# Editing a minibinder against a Deinococcus acyl-CoA thioester hydrolase

The target was an acyl-CoA thioester hydrolase from Deinococcus.

Target sequence: MKLRIPDADVLWADLPDTRRHERTVTVQPGDLDDLHHVNNTVYLAWCEQVAREHALRLGMGTDALTALGAVPVARQHIITYHRPALLGDQVRVRTALTLHAGVRSVRAYALDRVNPGDPEGGVRLAECQTEWVWVDPQSGRPKRAPAPVSAAFGFDG

Starting binder sequence: QRKMTIDEVAEMVLKAAEAGDDGYAEGIEKLFEVARDNPGDERIRERVRQLYKESERLYQEARRRQ

Predicted starting complex, target first:
């Protein structure tokens, strides 16, 4: 299967608060490569950061998930780069859980420059989608996320 | 791979959702594929949003009955 982003754009307005999260970051000197553009791996790091913040906000950080007996393991990241981010850019990173069924969750991300003077809605810099498989932390075998985890994100459980 | 129409995807995802089976996840992925293949088409985006919401409702209801 080949996923093409942006699923978050399609659903954002309709998703409950528990299924979405956003953060705006300011590009720092340490984010840049030798060409003075944000390093491509930094985009994925921002995605991981906003996903971690989302989970922590709902009480579902790594310690809580481990105690509940299931943790998500990344199976695939797909990221598409459209424009470089530059020093001082304001980058809005939005994330949404677009699928939670069986042992799978899919998280989509949209990364937009939102500098003063940019068009309404910002300028698309990149998109990312991550497929997660829930696993038992002891055995590593796939399992359904426990009902409290699903419920915290607004899924039936 | 032959592209499915939005109507074909709708039938597939709603059927799988009502059954509560593994085809639901594939149906959701196909819904998003239709939206991505038709960027800027608000009619399709709205239909995808409505189908997403309805299929999830059916899927959750089906899973509760199991």
């Amino acid at each position: 299967m080949k996923l093409r982003i942006p699923d978050a754009d399609v659903l954002w307005a309709d998703l409950p608060d528990t299924r979405r999260h956003e953060r705006t970051v300011t590009v720092q000197p340490g984010d840049l490569d030798d060409l003075h553009h944000v390093n491509n791996t930094v985009y994925l790091a921002w995605c991981e950061q906003v996903a971690r913040e989302h989970a922590l906000r709902l009480g579902m950080g790594t310690d809580a998930l481990t105690a509940l007996g299931a943790v998500p393991v990344a199976r695939q990241h797909i990221i598409t780069y459209h424009r470089p981010a530059l020093l001082g850019d304001q980058v809005r990173v939005r994330t949404a859980l677009t699928l939670h069924a069986g042992v799978r969750s899919v998280r989509a991300y949209a990364l937009d420059r939102v500098n003063p003077g940019d068009p309404e809605g910002g300028v698309r810099l990149a998109e990312c989608q991550t497929e997660w498989v829930w696993v038992d932390p002891q055995s590593g075998r796939p399992k359904r996320a426990p009902a409290p985890v699903s419920a915290a994100f607004g899924f039936d459980g | 791979q032959r592209k499915m129409t939005i109507d074909e995807v709708a039938e597939m995802v709603l059927k799988a959702a009502e059954a509560g089976d593994d085809g639901y996840a594939e149906g959701i992925e196909k819904l998003f594929e239709v939206a991505r293949d038709n960027p800027g088409d608000e009619r399709i985006r709205e239909r995808v949003r409505q189908l997403y919401k309805e299929s999830e409702r059916l899927y959750q209801e089906a899973r509760r009955r199991q």

All structures and changes in binding were computed, and none was confirmed by measurement.

## Candidate 1: p.Phe32Leu and p.Arg36His

This variant was predicted to bind more strongly than the starting design and became the incumbent. Both edits lay in the binder's second helix. Leu32 kept the phenylalanine's contacts with target Leu11 and Thr98 but no longer reached Asp7. Arg36 had formed a salt bridge with target Asp7 while sitting close to the like-charged Arg4; His36 made no steady contact. Relief of that repulsion may have helped, though neither edit was tested alone.

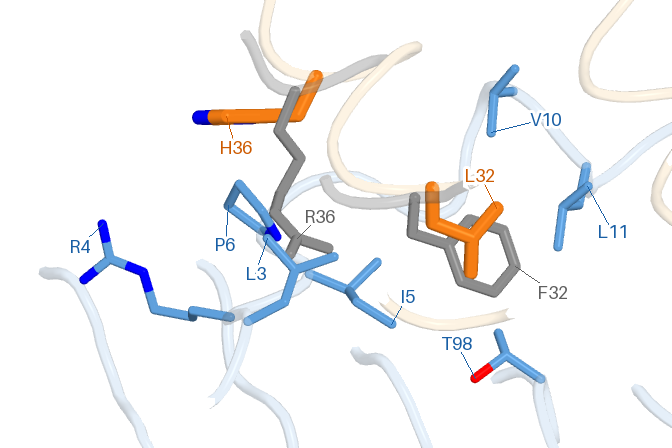
Edits p.Phe32Leu and p.Arg36His near target Arg4, Leu11 and Thr98, with old side chains gray, new ones orange and target residues blue. Throughout, dashed lines are the polar contacts of just the one model drawn; a bond that most other predictions lack is treated as absent in the text.

## Candidate 2: p.Leu32Val and p.Glu56Asn

These edits likely made the binder much looser than the incumbent, and no reliable complex was predicted. Leu32 had rested against target Leu11 and Thr98, while Glu56, in the binder's third helix, had paired with target Arg19. Valine is shorter and asparagine is uncharged, so either could have removed an anchor.

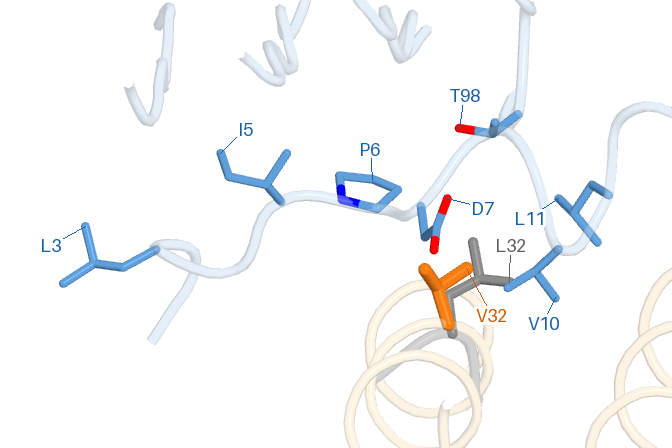
Edit p.Leu32Val near target Val10, Leu11 and Thr98.

## Candidate 3: p.Asp22Glu, p.Lys30Leu and p.Ser55Ala

This variant was dropped, with far worse predicted binding and an uncertain placement on the target. None of the three original residues had touched the target consistently, so the contacts did not explain the loss.

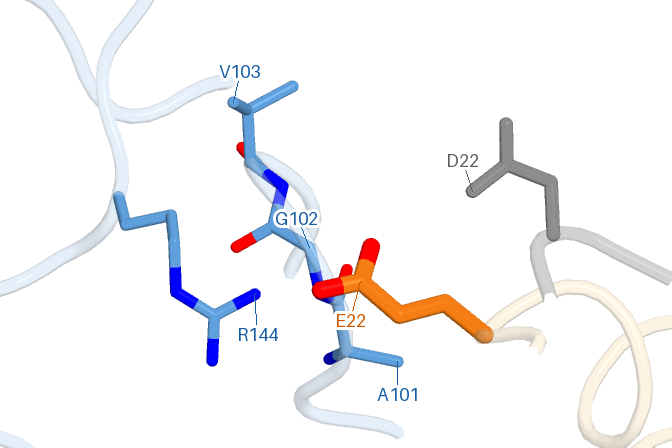
Edit p.Asp22Glu, laid onto the earlier design's pose, near target Gly102 and Arg144.

## Candidate 4: p.Val48Ile and p.Tyr59Phe

In silico, affinity declined sharply relative to the incumbent, and the binding mode was unresolved. In the third helix, Val48 had only grazed target Val10, and Tyr59 had leaned on target Ala101. Both edits were conservative, adding a methyl group and removing a hydroxyl, and the old contacts offered no clear reason for so large a change.

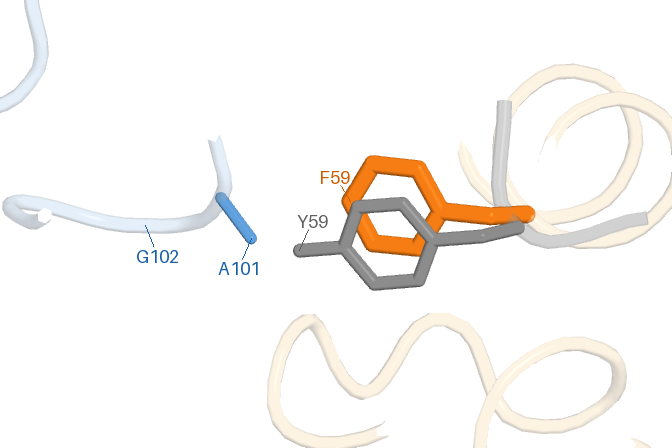
Edit p.Tyr59Phe, laid onto the earlier design's pose, near target Ala101 and Gly102.

## Candidate 5: p.Tyr24Ile, p.Glu33Asp and p.Arg49Lys

Set against the incumbent, this variant was a weaker binder in the prediction. Tyr24 had covered target Leu99 and Ala101, whereas Ile24 only brushed Ala101. Lys49 preserved the salt bridge to target Asp14 but lost the arginine's hydrogen bond to the Val10 backbone. Asp33 gained a salt bridge with target Arg4, and binder Asp22 and Tyr59 reached target Arg144. The lost packing and hydrogen bond apparently outweighed these gains.

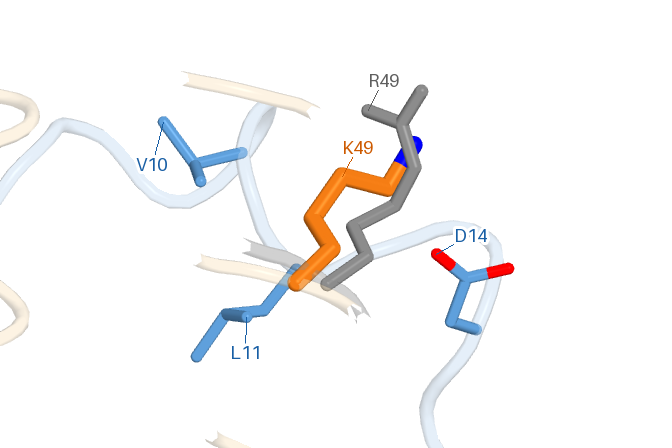
Edit p.Arg49Lys near target Val10, Leu11 and Asp14.

## Candidate 6: p.Tyr52Trp and p.Glu56Asp

This variant was predicted to bind far less strongly, with no dependable docking position. Binder Tyr52 had nestled against target Leu11, Leu15 and Thr98 and hydrogen-bonded to the Thr98 backbone. Tryptophan is bulkier and lacks the hydroxyl, while aspartate at 56 kept the charge but had less reach toward target Arg19. Either change in geometry might have been responsible.

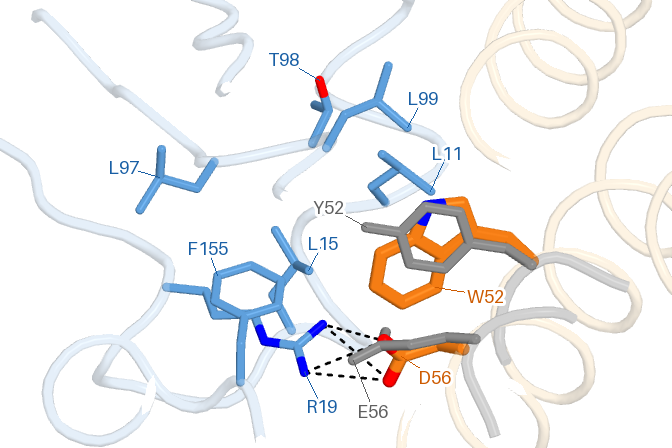
Edits p.Tyr52Trp and p.Glu56Asp near target Leu11, Leu15, Arg19 and Thr98.

## Candidate 7: p.Glu33Gln, p.Lys53Pro and p.Tyr59Asp

These edits likely made binding much looser, and the predicted complex was unreliable. Binder Glu33 had made no steady contact, but Lys53 had formed a salt bridge with target Asp14, and Tyr59 had lain against Ala101. Proline removed a charge and may have distorted the third helix, while aspartate was a poor substitute for an aromatic ring beside a nonpolar residue.

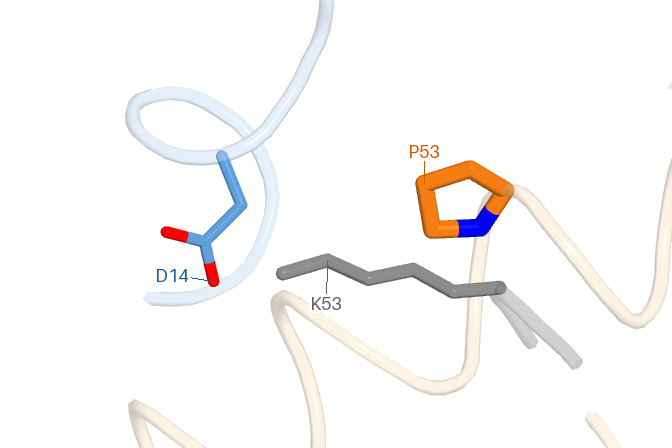
Edit p.Lys53Pro near target Asp14.

## Candidate 8: p.Asp22Glu, p.Ile28Val and p.Gln60Asn

This variant was a keeper, predicted to bind better, and became the incumbent. In the second helix, Glu22 stayed clear of the target and the smaller Val28 still met target Leu99. In the third, Asn60 retained the glutamine's contact with target Asp156 and added a hydrogen bond to it, a plausible but unisolated source of the gain. Evidently p.Asp22Glu, also present in candidate 3, could be tolerated.

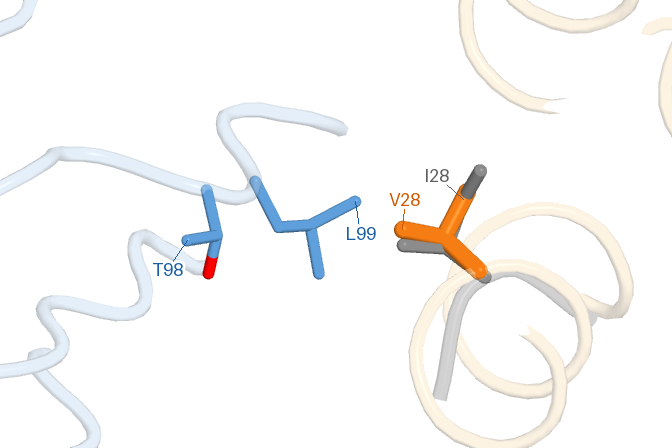
Edit p.Ile28Val near target Thr98 and Leu99.

## Candidate 9: p.Lys3Leu, p.Glu33Asp and p.Tyr52Glu

In silico, affinity fell far below the incumbent's, and the binder found no convincing position. Its Lys3, in the N-terminal loop, had sat near the like-charged target Lys2, and its Glu33 now paired with target Arg4. Aspartate at 33 had made that same pair in candidate 5. Suspicion therefore fell more on Glu52, which replaced the ring beside target Leu11 and Thr98 with a charge.

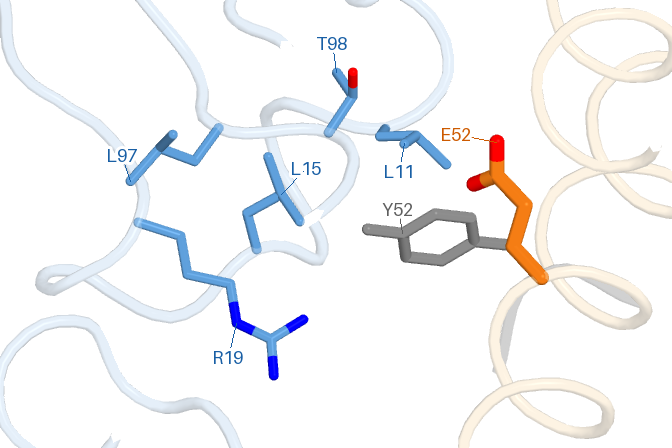
Edit p.Tyr52Glu, laid onto the earlier design's pose, near target Leu11, Leu15 and Thr98.

## Candidate 10: p.Glu29Asp and p.Glu42Pro

Set against the incumbent, this variant was computed to be a weaker binder. Asp29 kept the second helix's salt bridge with target Arg104, and position 42 made no steady contact before or after. Binder Asp37 lost its salt bridge with target Arg4. Proline may have disturbed the third helix, but the cause was not isolated.

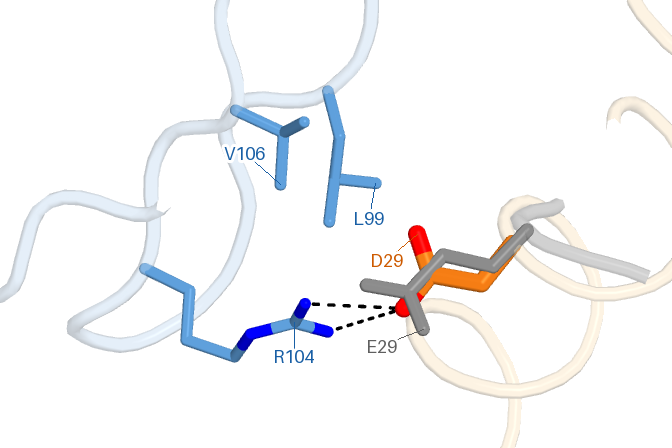
Edit p.Glu29Asp near target Leu99, Arg104 and Val106.

## Candidate 11: p.Lys3Asp and p.Tyr52Leu

This variant was predicted to bind much less strongly, and its pose could not be trusted. Aspartate at 3 should have suited the nearby target Lys2. Leucine at 52 remained hydrophobic but could not supply the tyrosine's hydrogen bond to the target Thr98 backbone. Together with the tryptophan and glutamate variants, this suggested a need for tyrosine's shape and hydroxyl.

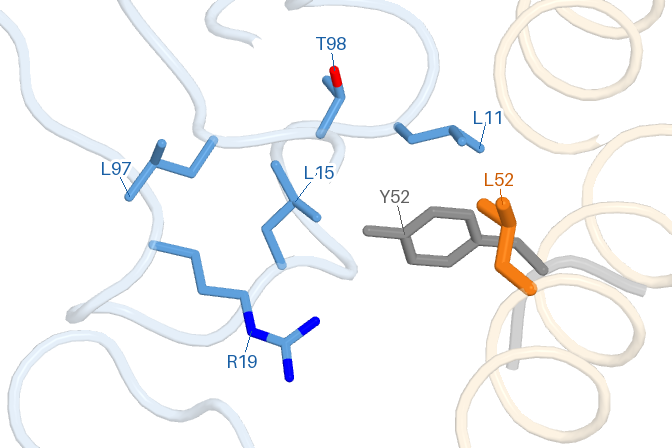
Edit p.Tyr52Leu near target Leu11, Leu15 and Thr98.

## Candidate 12: p.Gln1Arg, p.Lys3Ile and p.Glu56Tyr

These edits likely made a far looser binder, for which no credible complex was modelled. In the binder's terminal loop, Gln1 had made no steady contact and Lys3 had only been near target Lys2. The clearest sacrifice was the charge that had let Glu56 pair with target Arg19.

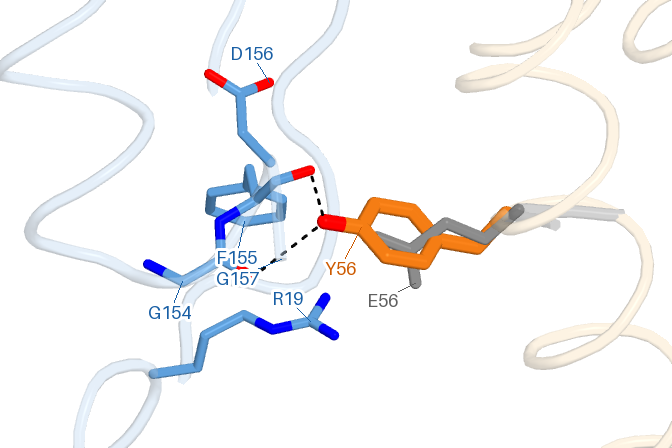
Edit p.Glu56Tyr near target Arg19, Phe155 and Asp156.

## Candidate 13: p.His36Thr and p.Glu56Tyr

This variant was dropped because its predicted binding was far worse. His36 had by then been hydrogen-bonded to the target Ile5 backbone; Thr36 bonded to the Asp7 backbone instead. Tyr56 lay against target Arg19 and Phe155 and hydrogen-bonded to the backbone of Gly154, Phe155 and Asp156. However, the salt bridge to Arg19 disappeared, as did that between binder Arg64 and target Asp156. The new contacts seemed a poor exchange for those charge pairs.

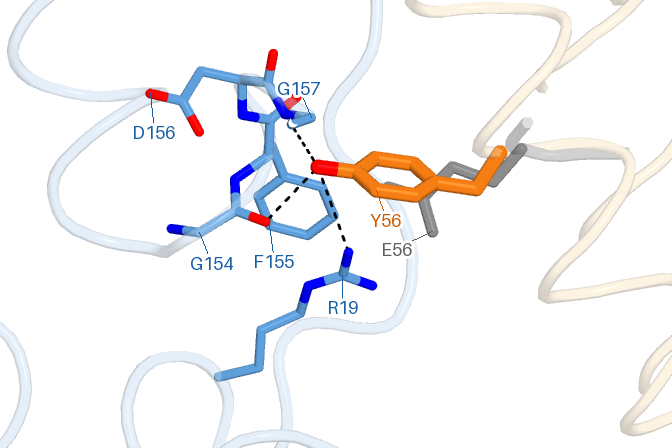
Edit p.Glu56Tyr near target Arg19, Gly154, Phe155 and Asp156.

## Candidate 14: p.Arg49Leu and p.Arg63Asn

In silico, affinity declined relative to the incumbent. Leu49 touched target Asp14 but gave up the arginine's salt bridge to it and its hold on Val10. Binder Lys53 also lost Asp14, although Arg45 picked it up. Asn63 removed a positive charge near target Arg144, but any benefit was apparently too small to offset these losses.

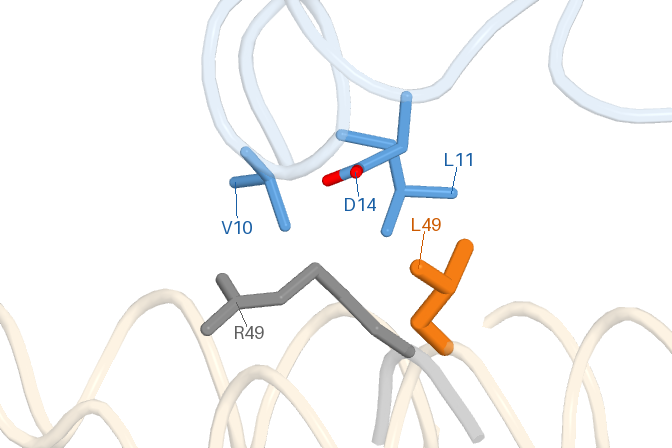
Edit p.Arg49Leu near target Val10, Leu11 and Asp14.

## Candidate 15: p.Glu33Arg, p.Glu56Lys and p.Tyr59Thr

Set against the incumbent, this variant was a much weaker binder in the prediction, with its placement in doubt. Binder Glu33 and Glu56 had paired with target Arg4 and Arg19, respectively, so reversing both charges probably turned attraction into repulsion. Thr59 also removed the ring that had met target Ala101.

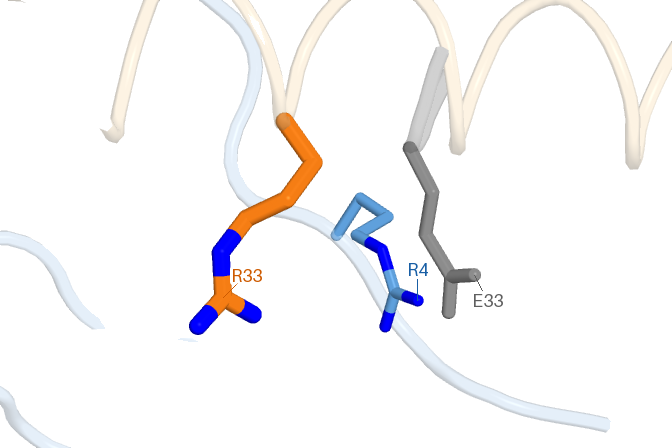
Edit p.Glu33Arg near target Arg4.

## Candidate 16: p.Asp37Glu and p.Ser55Ala

This variant was predicted to bind far more strongly and became the incumbent. Glu37 lost the aspartate's salt bridge with target Arg4, and position 55 made no steady contact in either form. Elsewhere, binder His36 released the target Ile5 backbone, while binder Asp21 settled against target Ala101 and Gly102 and formed a salt bridge with Arg144.

The gain therefore looked indirect, perhaps a shift in how the binder sat. Alanine favors helices, but p.Ser55Ala had also been in candidate 3 and could not be credited alone. Of that candidate's edits, only p.Lys30Leu had not reappeared in an improved design.

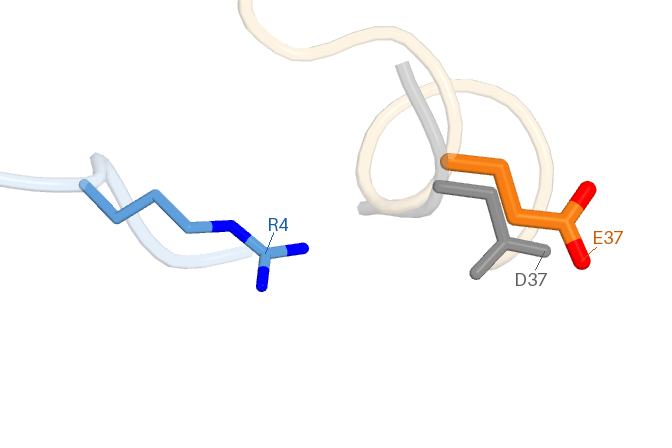
Edit p.Asp37Glu near target Arg4.

## Candidate 17: p.His36Lys and p.Arg49Ile

These edits likely made the binder much looser, according to the prediction. His36 had rested against target Asp7; Lys36 formed a salt bridge with it but brought a positive charge close to Arg4. Ile49 touched target Asp14 and lost the hydrogen bond to the Val10 backbone, as lysine and leucine had. Binder Asp21 also lost its new contacts.

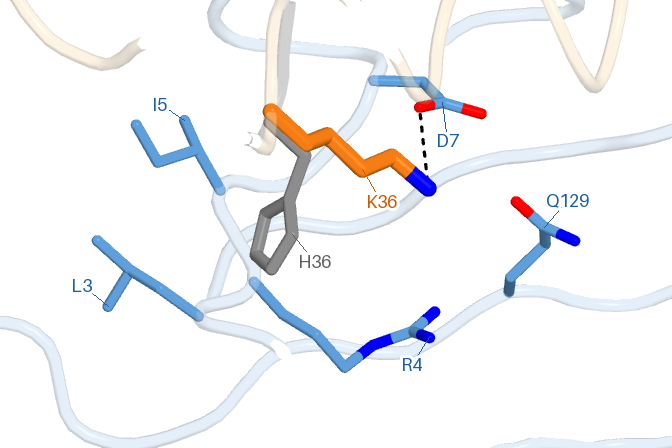
Edit p.His36Lys near target Arg4, Ile5 and Asp7.

## Candidate 18: p.His36Arg and p.Glu42Pro

This variant was dropped, being predicted to bind far worse. Restoring Arg36 recovered the salt bridge with target Asp7, while Pro42 again made no steady contact. Binder Asp21 once more lost target Ala101, Gly102 and Arg144. A long, positive side chain at 36 may have favored a poorer fit, though the proline could also have contributed.

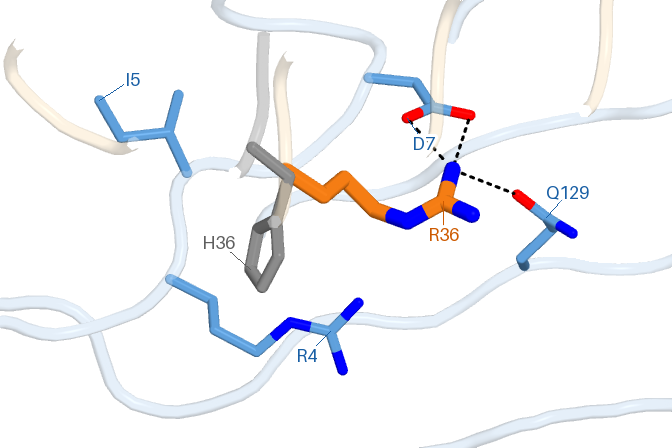
Edit p.His36Arg near target Arg4, Ile5 and Asp7.

## The final design

Candidate 16 was the best overall, with a confidently modelled interface and far stronger predicted binding than the start. It carried p.Asp22Glu, p.Ile28Val, p.Phe32Leu, p.Arg36His, p.Asp37Glu, p.Ser55Ala and p.Gln60Asn.

Final binder sequence: QRKMTIDEVAEMVLKAAEAGDEGYAEGVEKLLEVAHENPGDERIRERVRQLYKEAERLYNEARRRQ

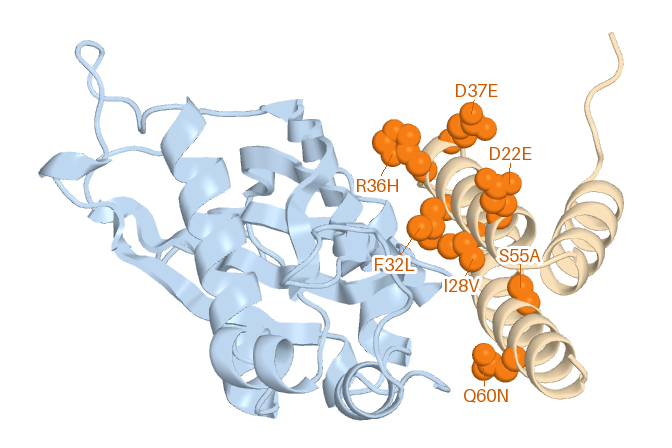
The final complex, with the target pale blue, the binder pale orange and side chains that differ from the start as orange spheres.

## What the predictions favored for this target

The predictions favored a nonpolar center on the binder's second and third helices. Binder Tyr24, Ala25 and Val28 covered target Leu99, Tyr24 and Tyr59 met Ala101, and Leu32 and Tyr52 met Leu11 and Thr98. Tyrosine at 52 and arginine at 49 each added a hydrogen bond to the target backbone, at Thr98 and Val10, respectively.

Around this center, they favored complementary charges: binder Asp21, Glu29 and Glu56 opposite target Arg144, Arg104 and Arg19, and binder Lys53 and Arg64 opposite target Asp14 and Asp156. Histidine at 36 and asparagine at 60 suited the contacts with target Asp7 and Asp156.

The changes to avoid were replacing Arg49, Tyr52, Glu56 or Tyr59, putting proline in the third helix, and placing lysine or arginine at 36. Every candidate that did so had weaker predicted binding, although each carried several edits, so these preferences remained inferences.